# A nanobody against a DUF11 domain from Niallia circulans

A phenylalanine on one of the target's strands stands out in a site made largely of threonines, glycines and other small or polar residues. The target is a DUF11 domain-containing protein from Niallia circulans, possibly just one domain of it, and the binder is a 116-residue nanobody.

Target sequence: AYDPDQPLDPDEPGKDPEDPIKTPPTETEVVSSAGELSSKKAVFNANGDAIDGQKVKVGDKLTYKITAENIKEATTIVKNVKVIDNIPEGLSYVPGTLTVNGEAKDDSAVNGQVVKVDNIGSLKGGEKVEVAFTVTVT

Starting nanobody: EVQLVESGGGLVQAGGSLRLFCAASGFTFSKYNMAWLRQAPGKRREWVALILANGRTDYADSVKDRFTISRDNAKNTVSLQMNSLKPEDTAIYFCARRDGGIPELWGQGTQVTVSS

All structures here are predicted, and each outcome is inferred from a model's assessment of the interface, not from measurement. Numbering runs sequentially along each chain, without an antibody scheme.

That phenylalanine, F44, lies on the target's strands with K61, T63 and K65, flanked by loops at A46–G48 and P95–A104. The nanobody's CDR3 reaches the strands, CDR1 and CDR2 meet the longer loop, and framework W47 rests on the shorter one. Each mutant is compared with the baseline, the best design so far. Substitutions are always in the binder.

## 1. Y32H and A53F

In CDR1, Y32 packs against target G102 and E103, while A53 in CDR2 only grazes target A104. The double mutant underperforms the baseline in silico. F53 gains packing on target G96 and A104, but H32 hardly reaches the tyrosine's partners, and binder K31 loses its salt bridge to target E103. The CDR1 losses may outweigh the gain, though neither substitution is isolated.

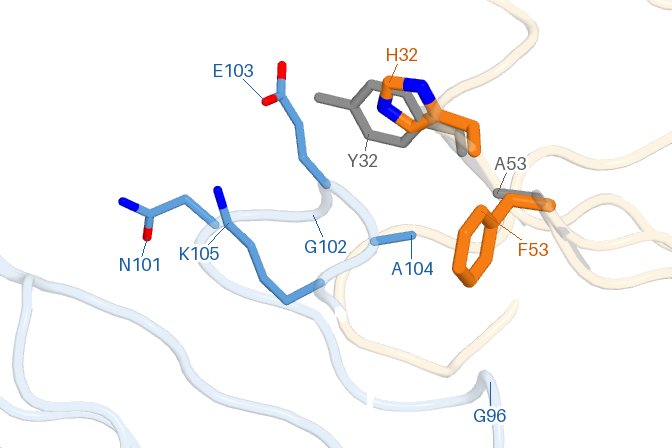
Y32H and A53F near target G96 and G102–A104, with old side chains gray, new ones orange and target residues blue. Only one of the repeated predictions is pictured each time, with dashes for its possible hydrogen bonds; a bond that most other predictions lack is treated as absent in the text.

## 2. N33H and E104T

N33 in CDR1 brushes target G96, T97, T99 and A104, and E104 in CDR3 forms a salt bridge with target K65. In silico this mutant outperforms the baseline, and both substitutions are carried forward.

H33 hydrogen-bonds to the backbone of target G96 and T97 and packs on T99. T104 makes no lasting contact, and binder P103 stops packing on target G48. Histidine's longer reach plausibly fills space that asparagine leaves open, but the credit belongs to the pair.

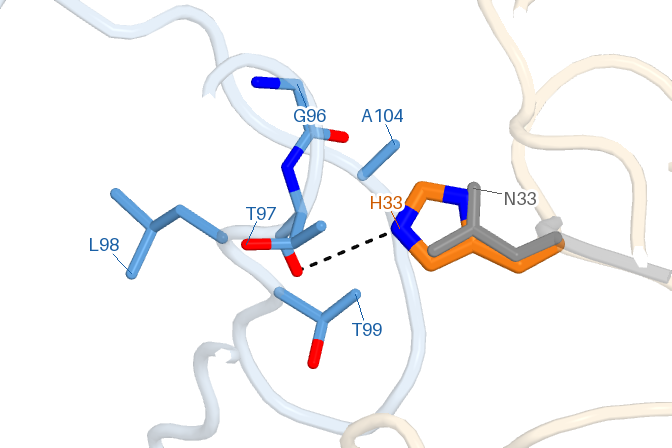
N33H beside target G96, T97, T99 and A104.

## 3. Y32P and D99G

Y32 lies against target G102 and E103. D99 in CDR3, which starts out paired with target K65, by now only skims target G102. The mutant underperforms by a wide margin in silico, and the model cannot place it with confidence. Proline restricts the backbone and glycine loosens it, so either could disturb its loop.

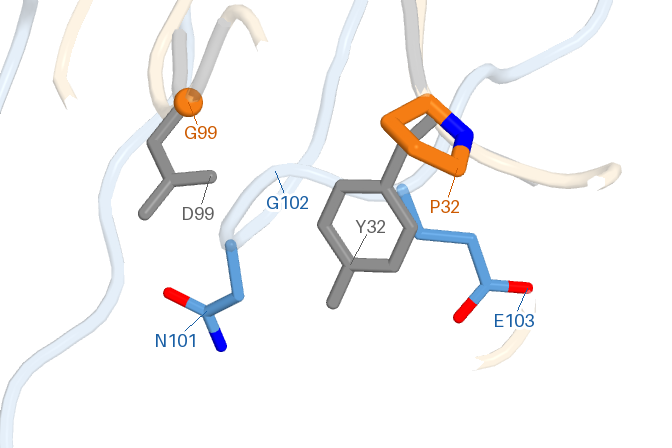
Y32P and D99G with target N101, G102 and E103.

## 4. I102L

The binder's I102, in CDR3, packs on target F44, T63 and K65. Moving the side chain's branch point outward gives a mutant that underperforms in silico. L102 keeps target F44 and reaches G48 but loses T63 and K65, which suggests that in this version of the loop it sits away from those strand residues.

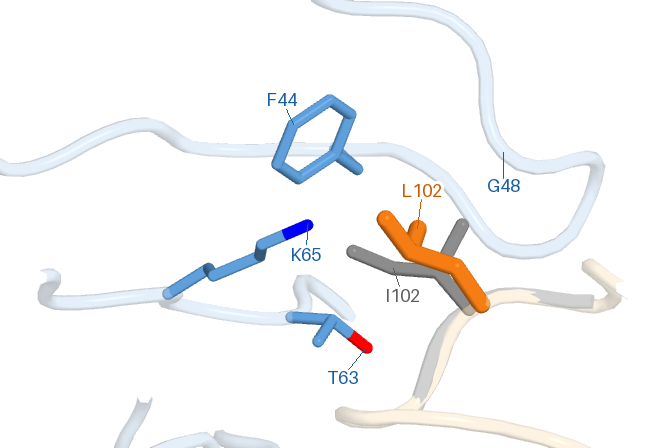
I102L among target F44, G48, T63 and K65.

## 5. L52F

L52 in CDR2 rests on target G96 and T97. With phenylalanine here, the nanobody falls far below the baseline in silico. F52 retains only T97, and added packing between binder D58 and target K61 does not compensate. A glycine lets a neighbour approach the main chain closely, and leucine probably fits that spot better than a rigid ring.

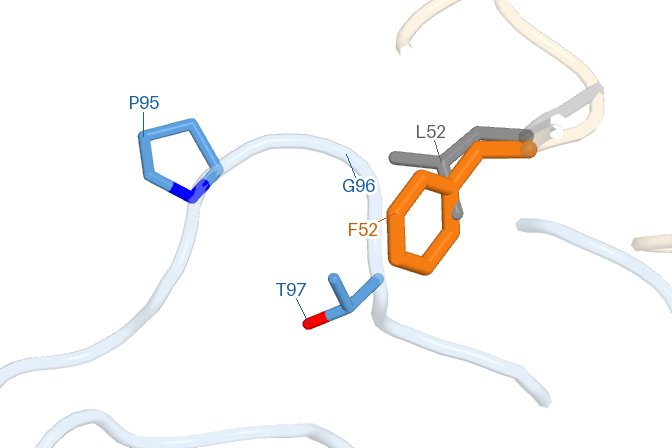
L52F next to target P95, G96 and T97.

## 6. H33Y and N54H

H33 hydrogen-bonds to the backbone of target G96 and T97 and packs on T99; N54 in CDR2 has only a glancing contact with target G96. Together the substitutions underperform severely in silico. No reliable pose emerges. Two larger side chains may crowd the same target loop, but their effects cannot be separated.

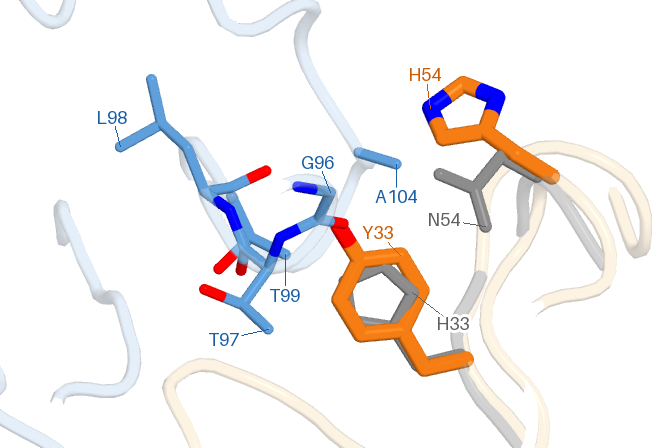
H33Y and N54H, laid onto the earlier design's pose, with target G96–T99 and A104.

## 7. H33K

Here lysine alone replaces the histidine that sits against target G96, T97 and T99. The result is a mutant that heavily underperforms in silico, with no dependable placement on the target. Lysine can donate hydrogen bonds, but its length and charge are probably hard to accommodate against these uncharged residues.

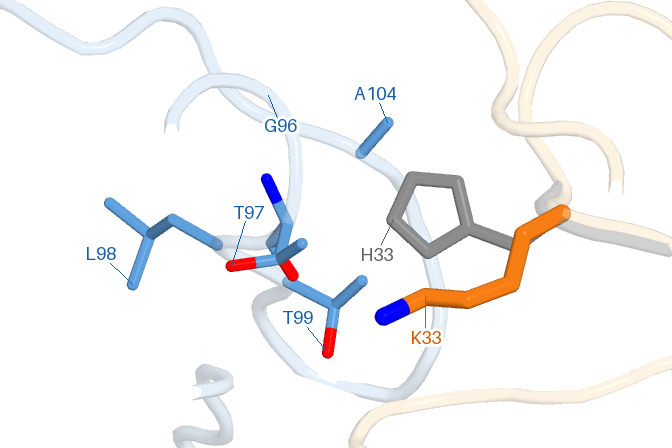
H33K, laid onto the earlier design's pose, with target G96–T99 and A104.

## 8. G101N

The binder's G101, in CDR3, lightly touches target T63, T99 and A132. In silico, the asparagine mutant underperforms. The new side chain finds no consistent partner, so it may cost the loop the close approach or backbone freedom of glycine while offering nothing in return.

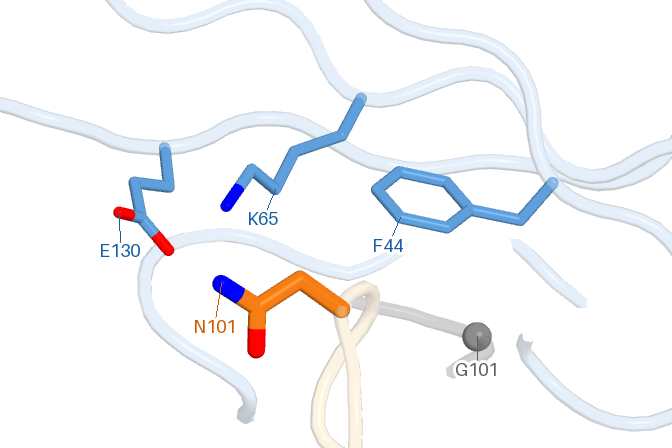
G101N, with the old binder laid onto the new pose, near target F44, K65 and E130.

## 9. R98T

R98 in CDR3 makes only marginal contact with target A46 and G102 in the current baseline. Shortening it to threonine outperforms that design in silico, and the mutant becomes the baseline. T98 merely grazes target G102, so direct contacts do not explain the gain. Removing a long, charged side chain may let CDR3 settle differently.

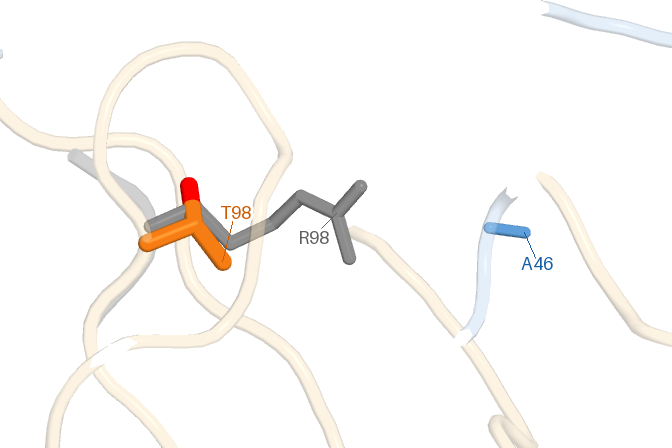
R98T near target A46.

## 10. I102L with T98 in place

Binder I102 still packs on target F44, T63 and K65. On this background leucine outperforms isoleucine in silico, and the substitution is kept.

L102 now holds all of those partners and adds target G48, while the backbone of binder G100 gains a hydrogen bond to target T134. The framework gives up a salt bridge from R44 to target D49 and the packing of W47 on target N47. Only R98T distinguishes this background from that of mutant 4, so position 98 apparently influences how leucine seats.

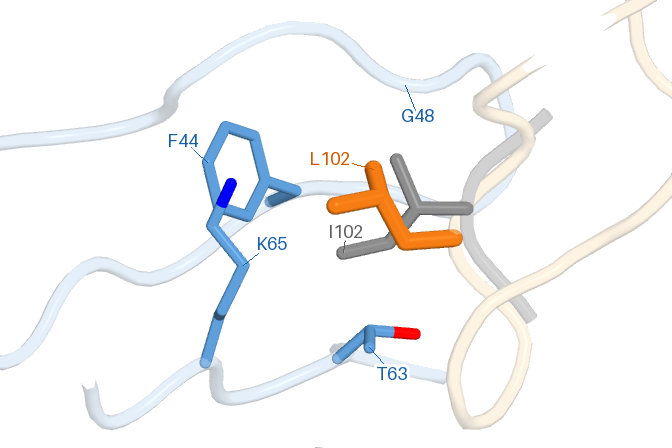
I102L with target F44, G48, T63 and K65.

## 11. L52F with T98 and L102 in place

Binder L52 continues to cover target G96 and T97. The phenylalanine mutant underperforms in silico, though less sharply than before. F52 again keeps T97 and loses G96, pointing to a local mismatch in shape that the CDR3 changes do not remove.

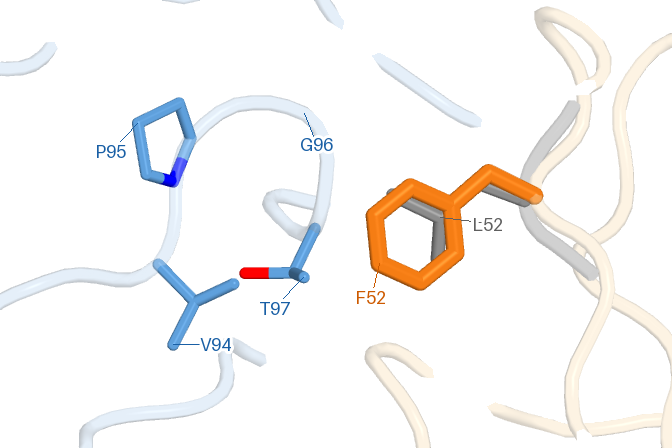
L52F beside target V94–T97.

## 12. G101F and P103V

Both positions are in CDR3: G101 grazes target T63 and T134, and P103 skims target A46, N47 and G48. Against the baseline, the pair underperforms in silico.

F101 packs on target A46, K61 and T134 and makes a backbone hydrogen bond to T63, whereas V103 has no stable contact. Binder D99 moves from target G102 and E130 toward T99 and A132, and binder W47 loses its backbone hydrogen bond to target N47. The new contacts seem to come at the price of rearranging the loop, through either substitution or both.

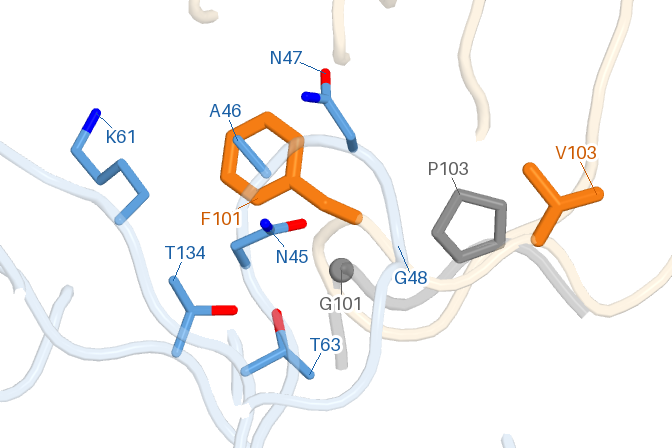
G101F and P103V with target A46–G48, K61, T63 and T134.

## 13. Y32H

Binder Y32 packs on target G102 and E103 and now hydrogen-bonds to the backbone of target N101. The mutant performs on a par with the baseline in silico, and tyrosine stays. H32 preserves the packing and shifts the hydrogen bond to the backbone of target G102. Either polar ring appears to serve, so the decline in mutant 1 may reflect A53F or the earlier background.

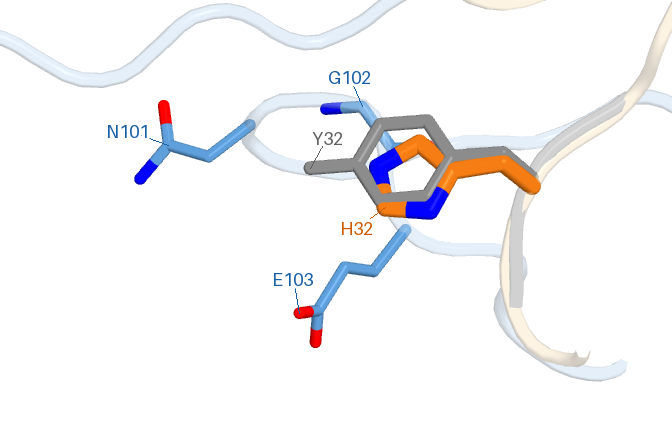
Y32H against target N101, G102 and E103.

## 14. P103I

The binder's P103 has only slight contact with target A46, N47 and G48. Replacing it with isoleucine underperforms drastically in silico and leaves the pose uncertain. Such light contacts hardly account for the drop. More likely proline helps shape CDR3, which would also fit the result with valine in mutant 12.

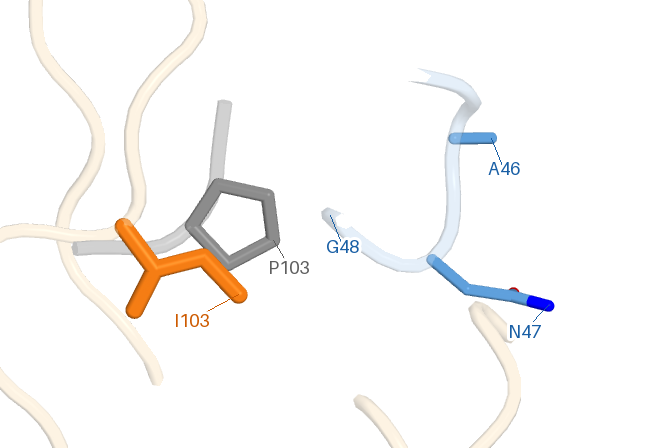
P103I, laid onto the earlier design's pose, with target A46, N47 and G48.

## 15. H33L

Binder H33 packs on target T97 and T99 and hydrogen-bonds to the backbone of G96 and T97. Leucine roughly matches it in silico, so the baseline is unchanged. L33 packs on T97 without those hydrogen bonds, which therefore look dispensable. Taken with the tyrosine and lysine mutants, this suggests that moderate size and lack of charge matter more.

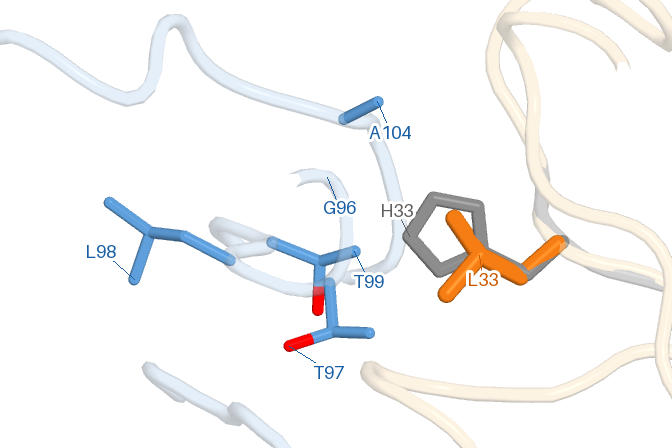
H33L beside target G96–T99 and A104.

## 16. D99I

Binder D99 packs on target G102 and lies close to the like charge of target E130. In silico the mutant is level with the baseline, and aspartate is retained. I99 removes the charge and packs on target K65, G102 and A132, while binder P103 regains packing on target G48. The contacts do not explain why these apparent gains bring no advantage.

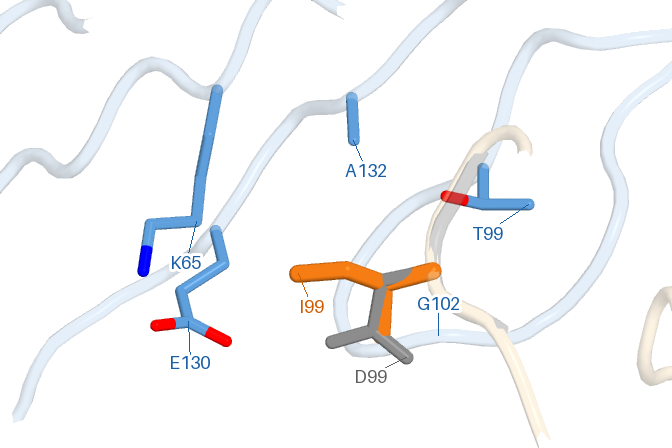
D99I among target K65, T99, G102, E130 and A132.

## 17. K31N and L102I

K31 in CDR1 packs on target E103 and shares a main-chain hydrogen bond with target A104; binder L102 covers target F44, G48, T63 and K65. This mutant underperforms the baseline greatly in silico. N31 keeps the lysine's contacts, while I102 loses target G48. The reversion probably contributes, given mutant 10, but losing a positive charge near target E103 may matter too.

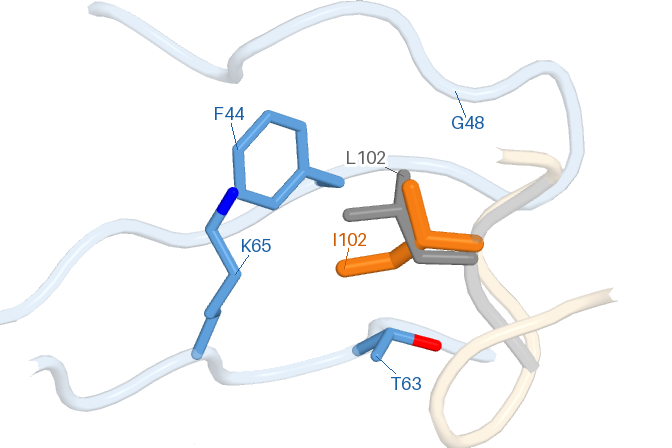
L102I with target F44, G48, T63 and K65.

## The resulting design

The best design is mutant 10, which carries N33H, R98T, I102L and E104T. It far outperforms the starting nanobody in silico, and its interface is predicted with confidence.

Final sequence: EVQLVESGGGLVQAGGSLRLFCAASGFTFSKYHMAWLRQAPGKRREWVALILANGRTDYADSVKDRFTISRDNAKNTVSLQMNSLKPEDTAIYFCARTDGGLPTLWGQGTQVTVSS

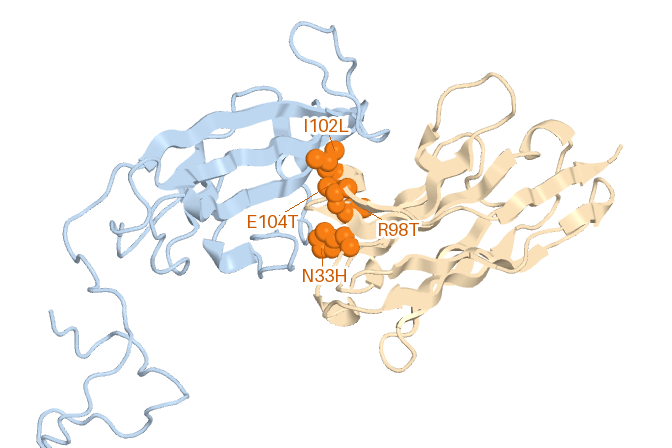
The final complex, with the target pale blue, the binder pale orange and the side chains that differ from the start as orange spheres.

## What this target wants

On the strands, the predictions favor an aliphatic side chain at binder position 102 that spans target F44, T63 and K65. Leucine, which also reaches G48, is preferred with threonine at 98, but isoleucine is preferred with arginine there. Around it they favor keeping binder G100, whose backbone hydrogen-bonds to target T99 and T134, along with G101 and P103, which probably shape the loop. Position 99 accepts aspartate or isoleucine, and a salt bridge to target K65 appears unnecessary.

Along the target's longer loop, the predictions favor close packing: leucine at binder 52 against G96 and T97, histidine or leucine at 33 against T97, and tyrosine or histidine at 32 against G102 and E103. Binder K31 is best retained, though it is never changed alone. Further modelled support comes from binder R45 and W47 at the target's shorter loop, R56 at target P95, and the salt bridge from D58 to target K61, none of them tested by substitution.

The predictions argue against phenylalanine at 52, lysine at 33, asparagine at 101 and isoleucine at 103. They also disfavor P32, Y33 and F101 in the binder, although each appears only alongside another substitution.